Client: The target is a bacterial metallopeptidase family protein: MAATDFDQLVKRALKRIPAEFREIMQRENIAVVVLDWPDPQLVEEVLGDKTDLLYGLFTGIPLPDRQTQDMELPNIIHLFRGPLEQDFPAPGELEREVAITLFHEIGHFMGMDEETLEKRGYG

The starting nanobody is: EVQLVESGGGLVQPGRSLTLSCAASGFWFGIITMGWYRQAPGKQRELVAAIILEIIYYADSVKGRFTISRDNAKNSIYLQMNSLRPEDTALYYCAAGTYPDPYDLYWGQGTQVTVSS

Predicted starting complex, target first:
């Protein structure tokens, strides 16, 4: 899938996320950034195996952990197009998985644990 | 744990250029955030420029004049500072963050940049 087509797919996937979370992303200025592939060493740090597929990564300070707002660095959800397209080559399947990935990372920003995320069907 | 060593500071005239360097040691991989902050006397430390994975951010006051770059082979970042102004005078700190807390930054000791008018 071309990079511009993937960007449009991400926009559609964002609309599948509950509106309250989209509003939080806007209010908290959370950026969504698409990269092609993660550095294998980053994958090793995050997943424990550099050959695994990392779909997304939140970079920032989760909302419950903030004491002051003078961070100057953005909150970012990174999506890794390569891993996502490799595991989910069909466009409808890809859009659903991008939505799941986005919701999972937003949940971490909100301080939700993995159990809560799975109960809502976004684990 | 990351250890950061800055170099390249000095006294320069307005309009001139300097290049700051920062070498990271203590681990070779997993650095998500690297960047430069500065602190002028009597002011709070402020962001100058950062690289977050592949995304580069600049403070508005330095856009177009400063360029941050990274050399992964040397675990180093650089700040090319052009068109220096007296208000750029500050102690410049290298900073880095790793997974899982990439904004819980490690700091260098700083290198002084003085731009005399």

Consultant: All structures and binding changes here are computed predictions, with no measurement to confirm them.

Client: Numbering sequentially along each chain, the first mutant takes binder glutamate 54 to methionine and tyrosine 99 to valine. Glu54 touches target Leu35, and Tyr99 touches target Glu45, Val46 and Leu57. How is the thermodynamic favourability of binding affected?

Consultant: It is predicted to go down, so the start remains the working design. Met54 keeps its contact, but Val99 loses target Leu57. Shorter reach may be responsible, though the substitutions aren't separated.

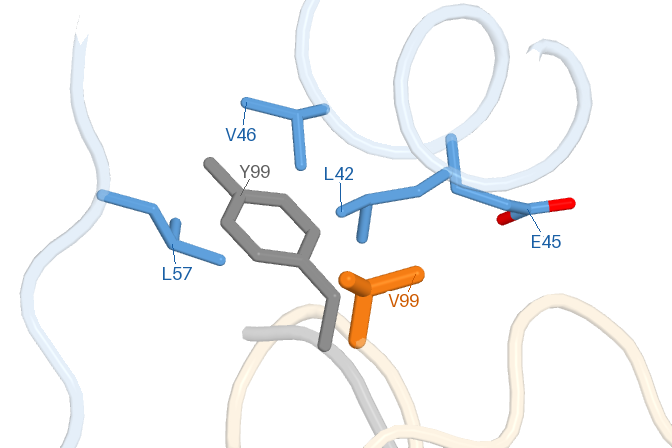
Tyrosine 99 to valine, with the old side chain gray, the new one orange, and target Leu42, Glu45, Val46 and Leu57 blue. Only one of the repeated predictions is pictured each time, with dashes for its possible hydrogen bonds; only those that persist from model to model count as bonds in the text.

Client: Take isoleucine 52 to tyrosine, leucine 53 to proline and tyrosine 103 to phenylalanine. On the target, Ile52 touches Thr59, Pro74 and Ile76; Leu53 touches Leu35, Leu42 and His78; Tyr103 covers Thr59, Gly60, Ile61, Leu73 and Pro74. Is binding tightened or loosened?

Consultant: Greatly loosened in the prediction, with no reliable binding position. Crowding at 52, a constrained backbone at 53 or the missing hydroxyl at 103 could each contribute.

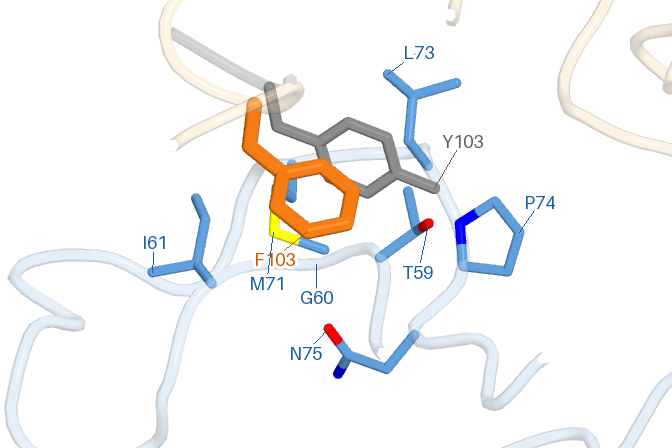
Tyrosine 103 to phenylalanine, overlaid on the earlier pose beside target Thr59, Ile61 and Pro74.

Client: Binder Tyr57 rests on target Pro74 and Ile76, while Tyr103 hydrogen-bonds to that proline's backbone. Is changing tyrosine 57 to arginine and tyrosine 103 to arginine likely to hurt?

Consultant: Yes, severe harm is expected, and the nanobody's placement becomes uncertain. Two positive charges probably suit these largely nonpolar patches poorly.

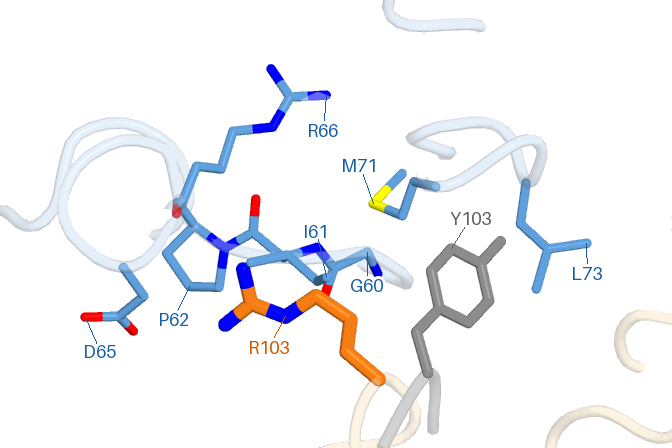
Tyrosine 103 to arginine, overlaid on the earlier pose near target Ile61, Asp65 and Leu73.

Client: How does tyrosine 57 to isoleucine, over target Pro74 and Ile76, affect the favourability of binding?

Consultant: It is computed to be about the same, so tyrosine stays. Ile57 loses target Ile76 but keeps Pro74, suggesting this CDR2 position can manage without a ring.

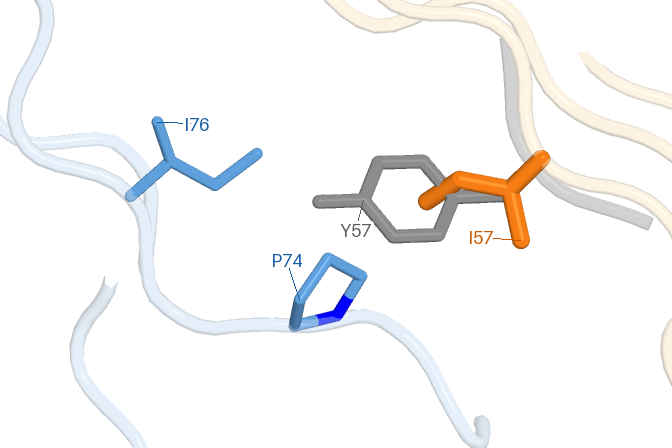
Tyrosine 57 to isoleucine beside target Pro74 and Ile76.

Client: With leucine 53 to serine, against target Leu35, Leu42 and His78, and tyrosine 103 to asparagine, against target Ile61 and its neighbours, is binding tighter or looser?

Consultant: Much looser, as modelled, with no dependable arrangement. Both replacements are smaller and polar, so lost hydrophobic packing is plausible.

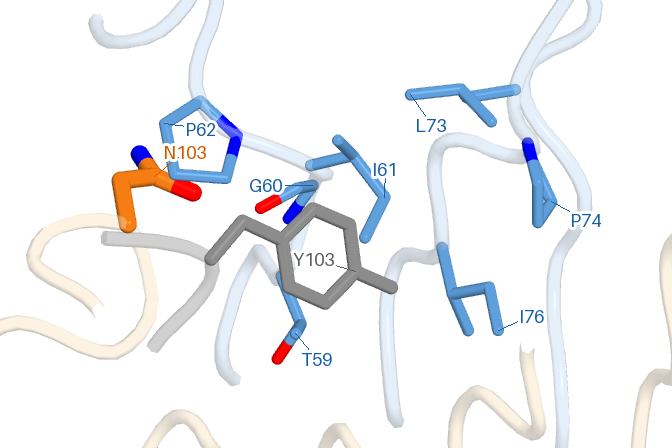
Tyrosine 103 to asparagine near target Thr59, Ile61 and Pro74.

Client: Would tyrosine 103 to valine alone hurt, given the tyrosine's packing and hydrogen bond at target Pro74?

Consultant: Yes, it is predicted to hurt badly, leaving no trustworthy contacts. Hydrophobic character alone seems insufficient at this CDR3 position.

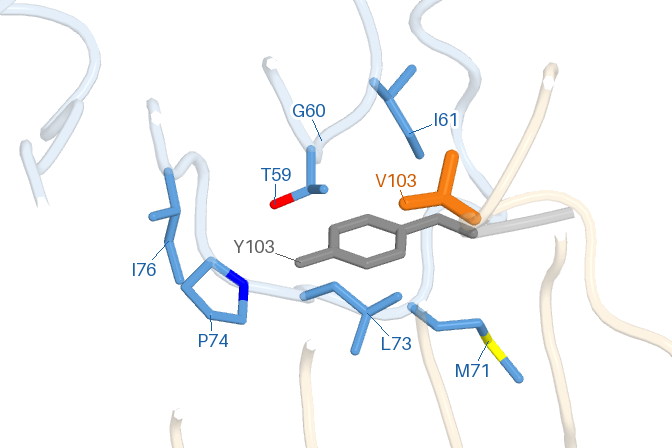
Tyrosine 103 to valine near target Gly60, Ile61 and Leu73.

Client: How does favourability respond to tyrosine 57 to phenylalanine with tyrosine 103 to arginine? Both tyrosines touch target Pro74.

Consultant: Predicted favourability drops steeply, and no convincing complex emerges. Arginine is the likelier culprit, since phenylalanine is a conservative replacement, but neither is isolated.

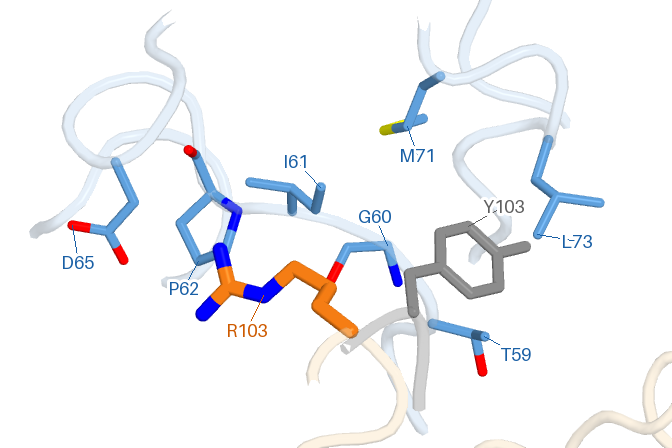
Tyrosine 103 to arginine, overlaid on the earlier pose beside target Thr59, Ile61 and Asp65.

Client: Does tyrosine 103 to glutamine, replacing the ring against target Ile61 and Leu73, tighten or loosen binding?

Consultant: It loosens modelled binding greatly, leaving the placement unresolved. Glutamine can hydrogen-bond, but presumably cannot reproduce tyrosine's broad, rigid surface.

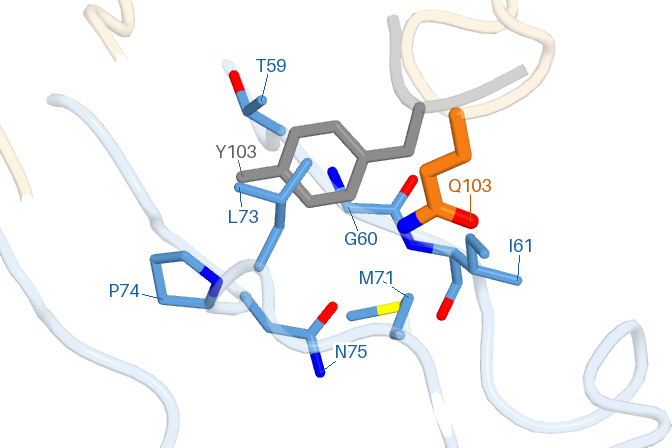
Tyrosine 103 to glutamine, overlaid on the earlier pose near target Ile61, Leu73 and Pro74.

Client: Is tyrosine 57 to aspartate, at the contact with target Pro74 and Ile76, likely to hurt?

Consultant: Yes, a large loss is expected, without a credible binding geometry. Since isoleucine is tolerated, the trouble is probably a short, charged group against nonpolar side chains.

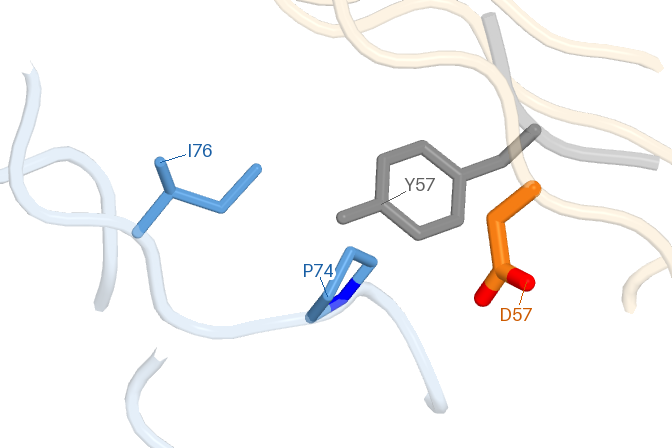
Tyrosine 57 to aspartate beside target Pro74 and Ile76.

Client: Binder Ile55 in CDR2 touches target Val33. What does isoleucine 55 to valine do to favourability?

Consultant: It goes up in the prediction, and Val55 enters the working design. It keeps target Val33 and adds Ile76, perhaps because the smaller side chain settles more closely against these strands.

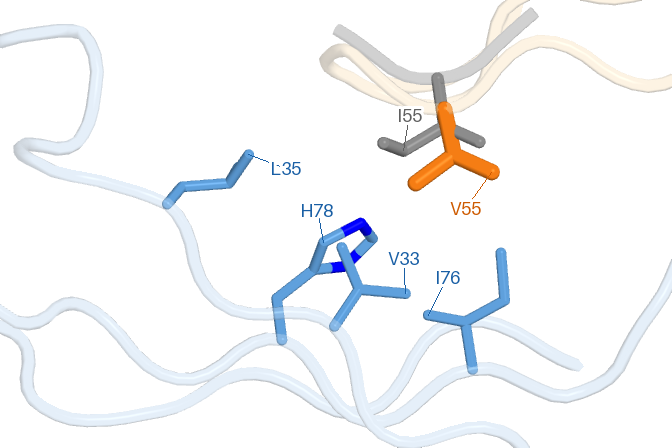
Isoleucine 55 to valine among target Val33, Leu35, Ile76 and His78.

Client: Consider tyrosine 57 to phenylalanine, tyrosine 99 to asparagine and leucine 105 to methionine. On the target, Tyr57 now touches Pro74, Tyr99 meets Glu45, Val46 and Leu57, and Leu105 grazes Met71. Tighter or looser?

Consultant: Far looser, by prediction. Phe57 keeps its contact, Asn99 loses target Glu45, and Met105 finds no lasting partner. The nanobody shifts, and its framework Leu47 leaves target Glu72 and Leu73. That displacement may matter, but no single substitution can be blamed.

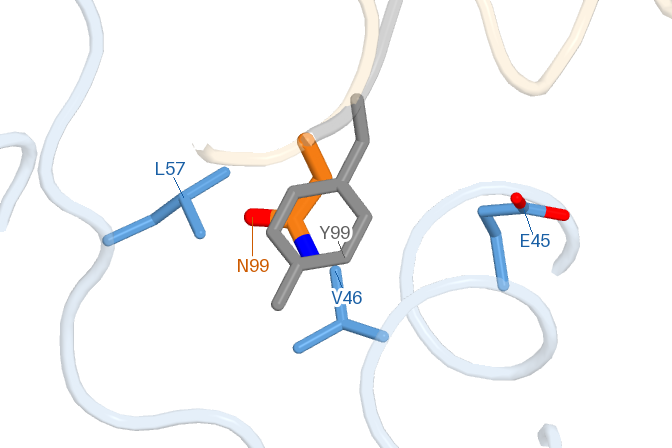
Tyrosine 99 to asparagine beside target Glu45, Val46 and Leu57.

Client: In CDR1, Phe29 rests on target Glu45, and Gly30 brushes target Gln41 and Leu42. Would phenylalanine 29 to serine with glycine 30 to serine hurt?

Consultant: No, the pair is expected to help, and both join the working design. Ser29 makes only glancing contact, but Ser30 lies against target Leu42 and hydrogen-bonds to its backbone and to Glu45. The backbone of binder Trp28 also bonds to target Gln41. This polar network along the helix plausibly explains the gain, though either substitution could enable it.

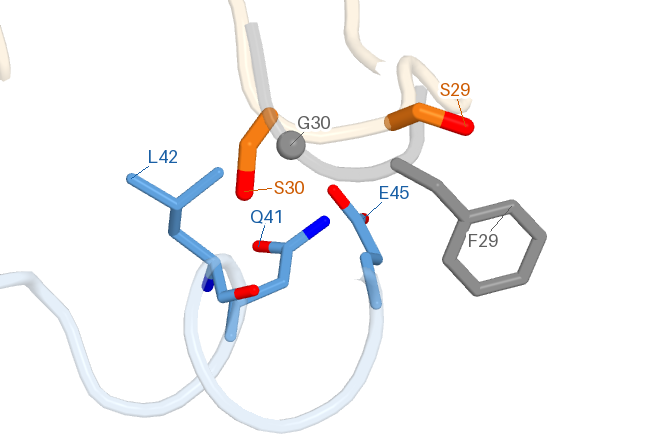
Glycine 30 to serine and phenylalanine 29 to serine beside target Gln41, Leu42 and Glu45.

Client: How is favourability affected by tyrosine 99 to valine and tyrosine 103 to valine? The rings still reach target Leu57 and Pro74, respectively.

Consultant: Computed favourability falls sharply. Val99 trades target Leu57 for Leu42, while Val103 retains only target Gly60 and Ile61. Some CDR1 hydrogen bonds disappear too. Valine again appears too small at 103.

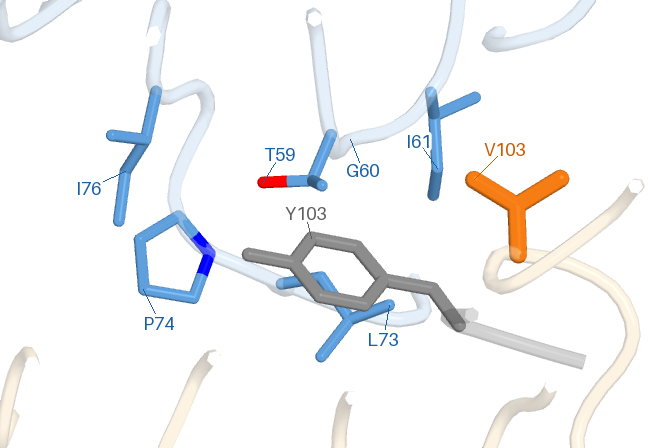
Tyrosine 103 to valine near target Gly60, Ile61 and Pro74.

Client: With glutamate 54 to glutamine, at target Leu35, and proline 102 to glycine, at target Thr59, is binding tightened or loosened?

Consultant: Seemingly neither, as modelled, so neither is kept. Gln54 adds a hydrogen bond to the backbone of target Trp37, while Gly102 loses its contact and some others lapse. Gains and losses may cancel.

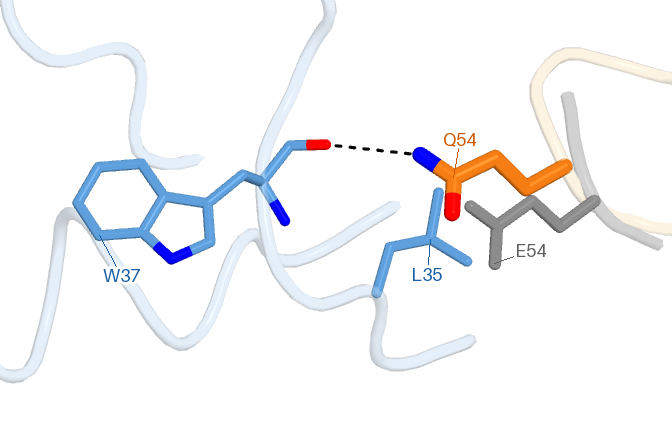
Glutamate 54 to glutamine beside target Leu35 and Trp37.

Client: Binder Ile52 sits against target Thr59, Pro74 and Ile76. Is isoleucine 52 to histidine likely to hurt?

Consultant: Yes, the predicted loss is large. His52 hydrogen-bonds to target Thr59 but loses Pro74, and binder Tyr37 leaves target Met71. The new bond apparently cannot compensate for a polar ring in a site suited to aliphatic packing.

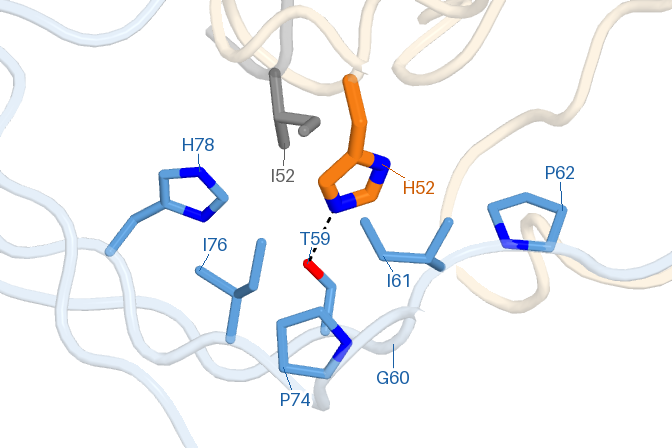
Isoleucine 52 to histidine among target Thr59, Pro74 and Ile76.

Client: What happens to favourability with serine 29 to phenylalanine, tyrosine 57 to glutamine and leucine 105 to isoleucine? On the target, Ser29 skims Gln41 and Glu45, Tyr57 touches Pro74, and Leu105 touches Met71.

Consultant: It is predicted to plunge. Phe29 meets target Glu45, Gln57 meets target Ile61, Leu73 and Pro74, and Ile105 meets target Pro62. However, the nanobody moves and loses hydrogen bonds to target Gln41, Met71 and Glu72, which may outweigh the added packing.

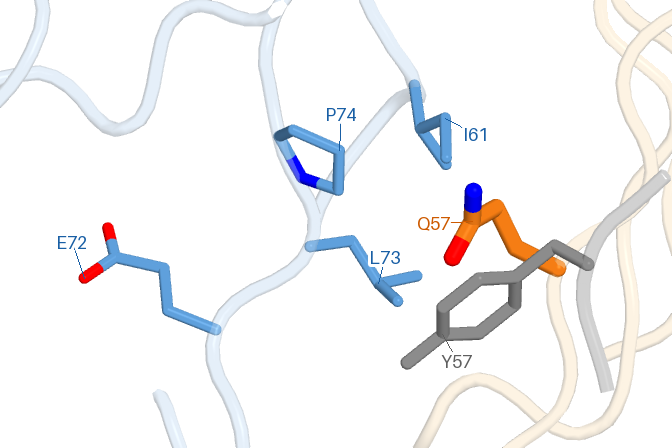
Tyrosine 57 to glutamine near target Ile61, Glu72, Leu73 and Pro74.

Client: Binder Asp104 has no consistent target partner. Does aspartate 104 to tryptophan tighten or loosen binding?

Consultant: It loosens computed binding greatly. Trp104 reaches target Leu73, but CDR1 loses its backbone hydrogen bonds to target Gln41 and Glu45. The added bulk may disturb how the whole nanobody sits.

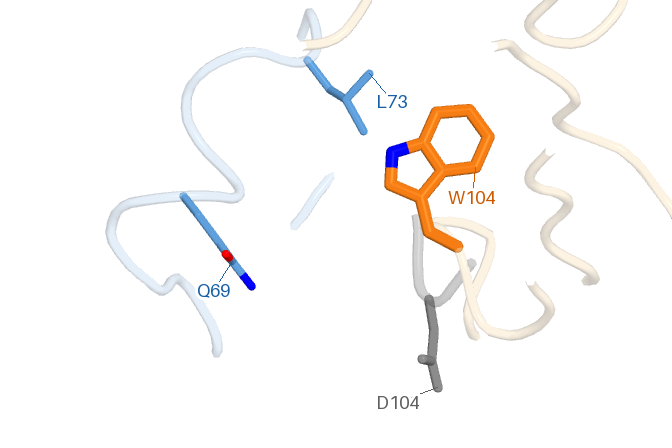
Aspartate 104 to tryptophan beside target Gln69 and Leu73.

Client: Would binder tryptophan 28 to threonine, threonine 33 to valine and aspartate 101 to arginine hurt? Trp28's backbone bonds to target Gln41, Thr33 just reaches target Leu73, and Asp101 has no regular partner.

Consultant: No, they are predicted to help, and all three are kept. Thr28 preserves the backbone bond, binder Val33 packs against target Leu73, and Arg101 forms a salt bridge with target Asp65. Charge pairing and better nonpolar contact are both plausible causes, but their contributions aren't separated.

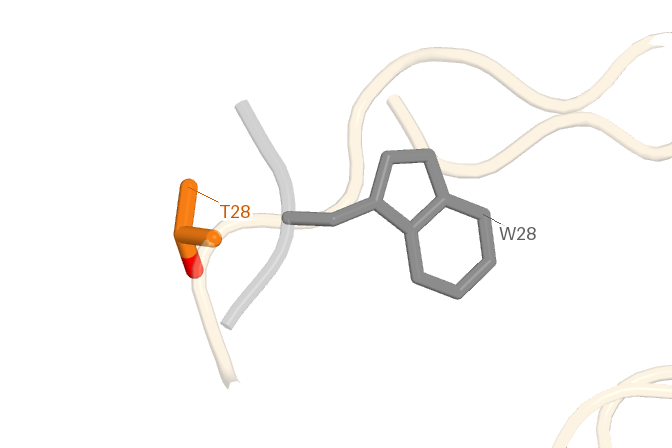
Tryptophan 28 to threonine, with no target residue near enough to draw.

Client: Which design is best overall?

Consultant: This working design, predicted to bind far better than the start: EVQLVESGGGLVQPGRSLTLSCAASGFTSSIIVMGWYRQAPGKQRELVAAIILEVIYYADSVKGRFTISRDNAKNSIYLQMNSLRPEDTALYYCAAGTYPRPYDLYWGQGTQVTVSS

It carries Thr28, Ser29, Ser30, Val33, Val55 and Arg101, and its interface is modelled with confidence.

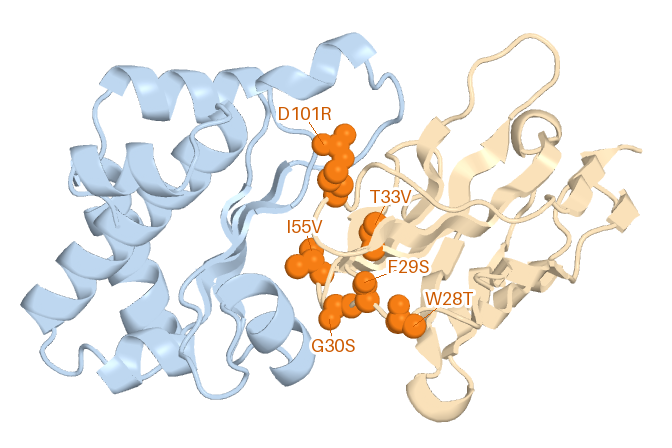
The whole final complex, with the target pale blue, the binder pale orange and side chains differing from the start as orange spheres.

Client: What does this target want from a binder?

Consultant: The predictions favour tyrosine at binder position 103. Every mutant replacing it fares far worse, although the value of its hydroxyl is never isolated. In the final model it lies against target Ile61, Pro62 and Gln69 and hydrogen-bonds to Asp65, so its exact partners can vary.

Against the target's strands and Pro74, they favour a hydrophobic CDR2 face: Ile52, Leu53, a compact Val55, and tyrosine or isoleucine at 57. Along the target helix from Gln41 to Val46, they favour serines at binder positions 29 and 30, with Tyr99 retained for packing. Binder Thr28, Val33 and Arg101 are favoured as a group, placing a nonpolar side chain at target Leu73 and a positive charge at target Asp65.

They argue against aspartate at 57, histidine at 52, tryptophan at 104, and combinations that pull the framework away from target Met71 to Leu73. An added contact is a poor guide by itself, since several mutants gain one while predicted binding falls.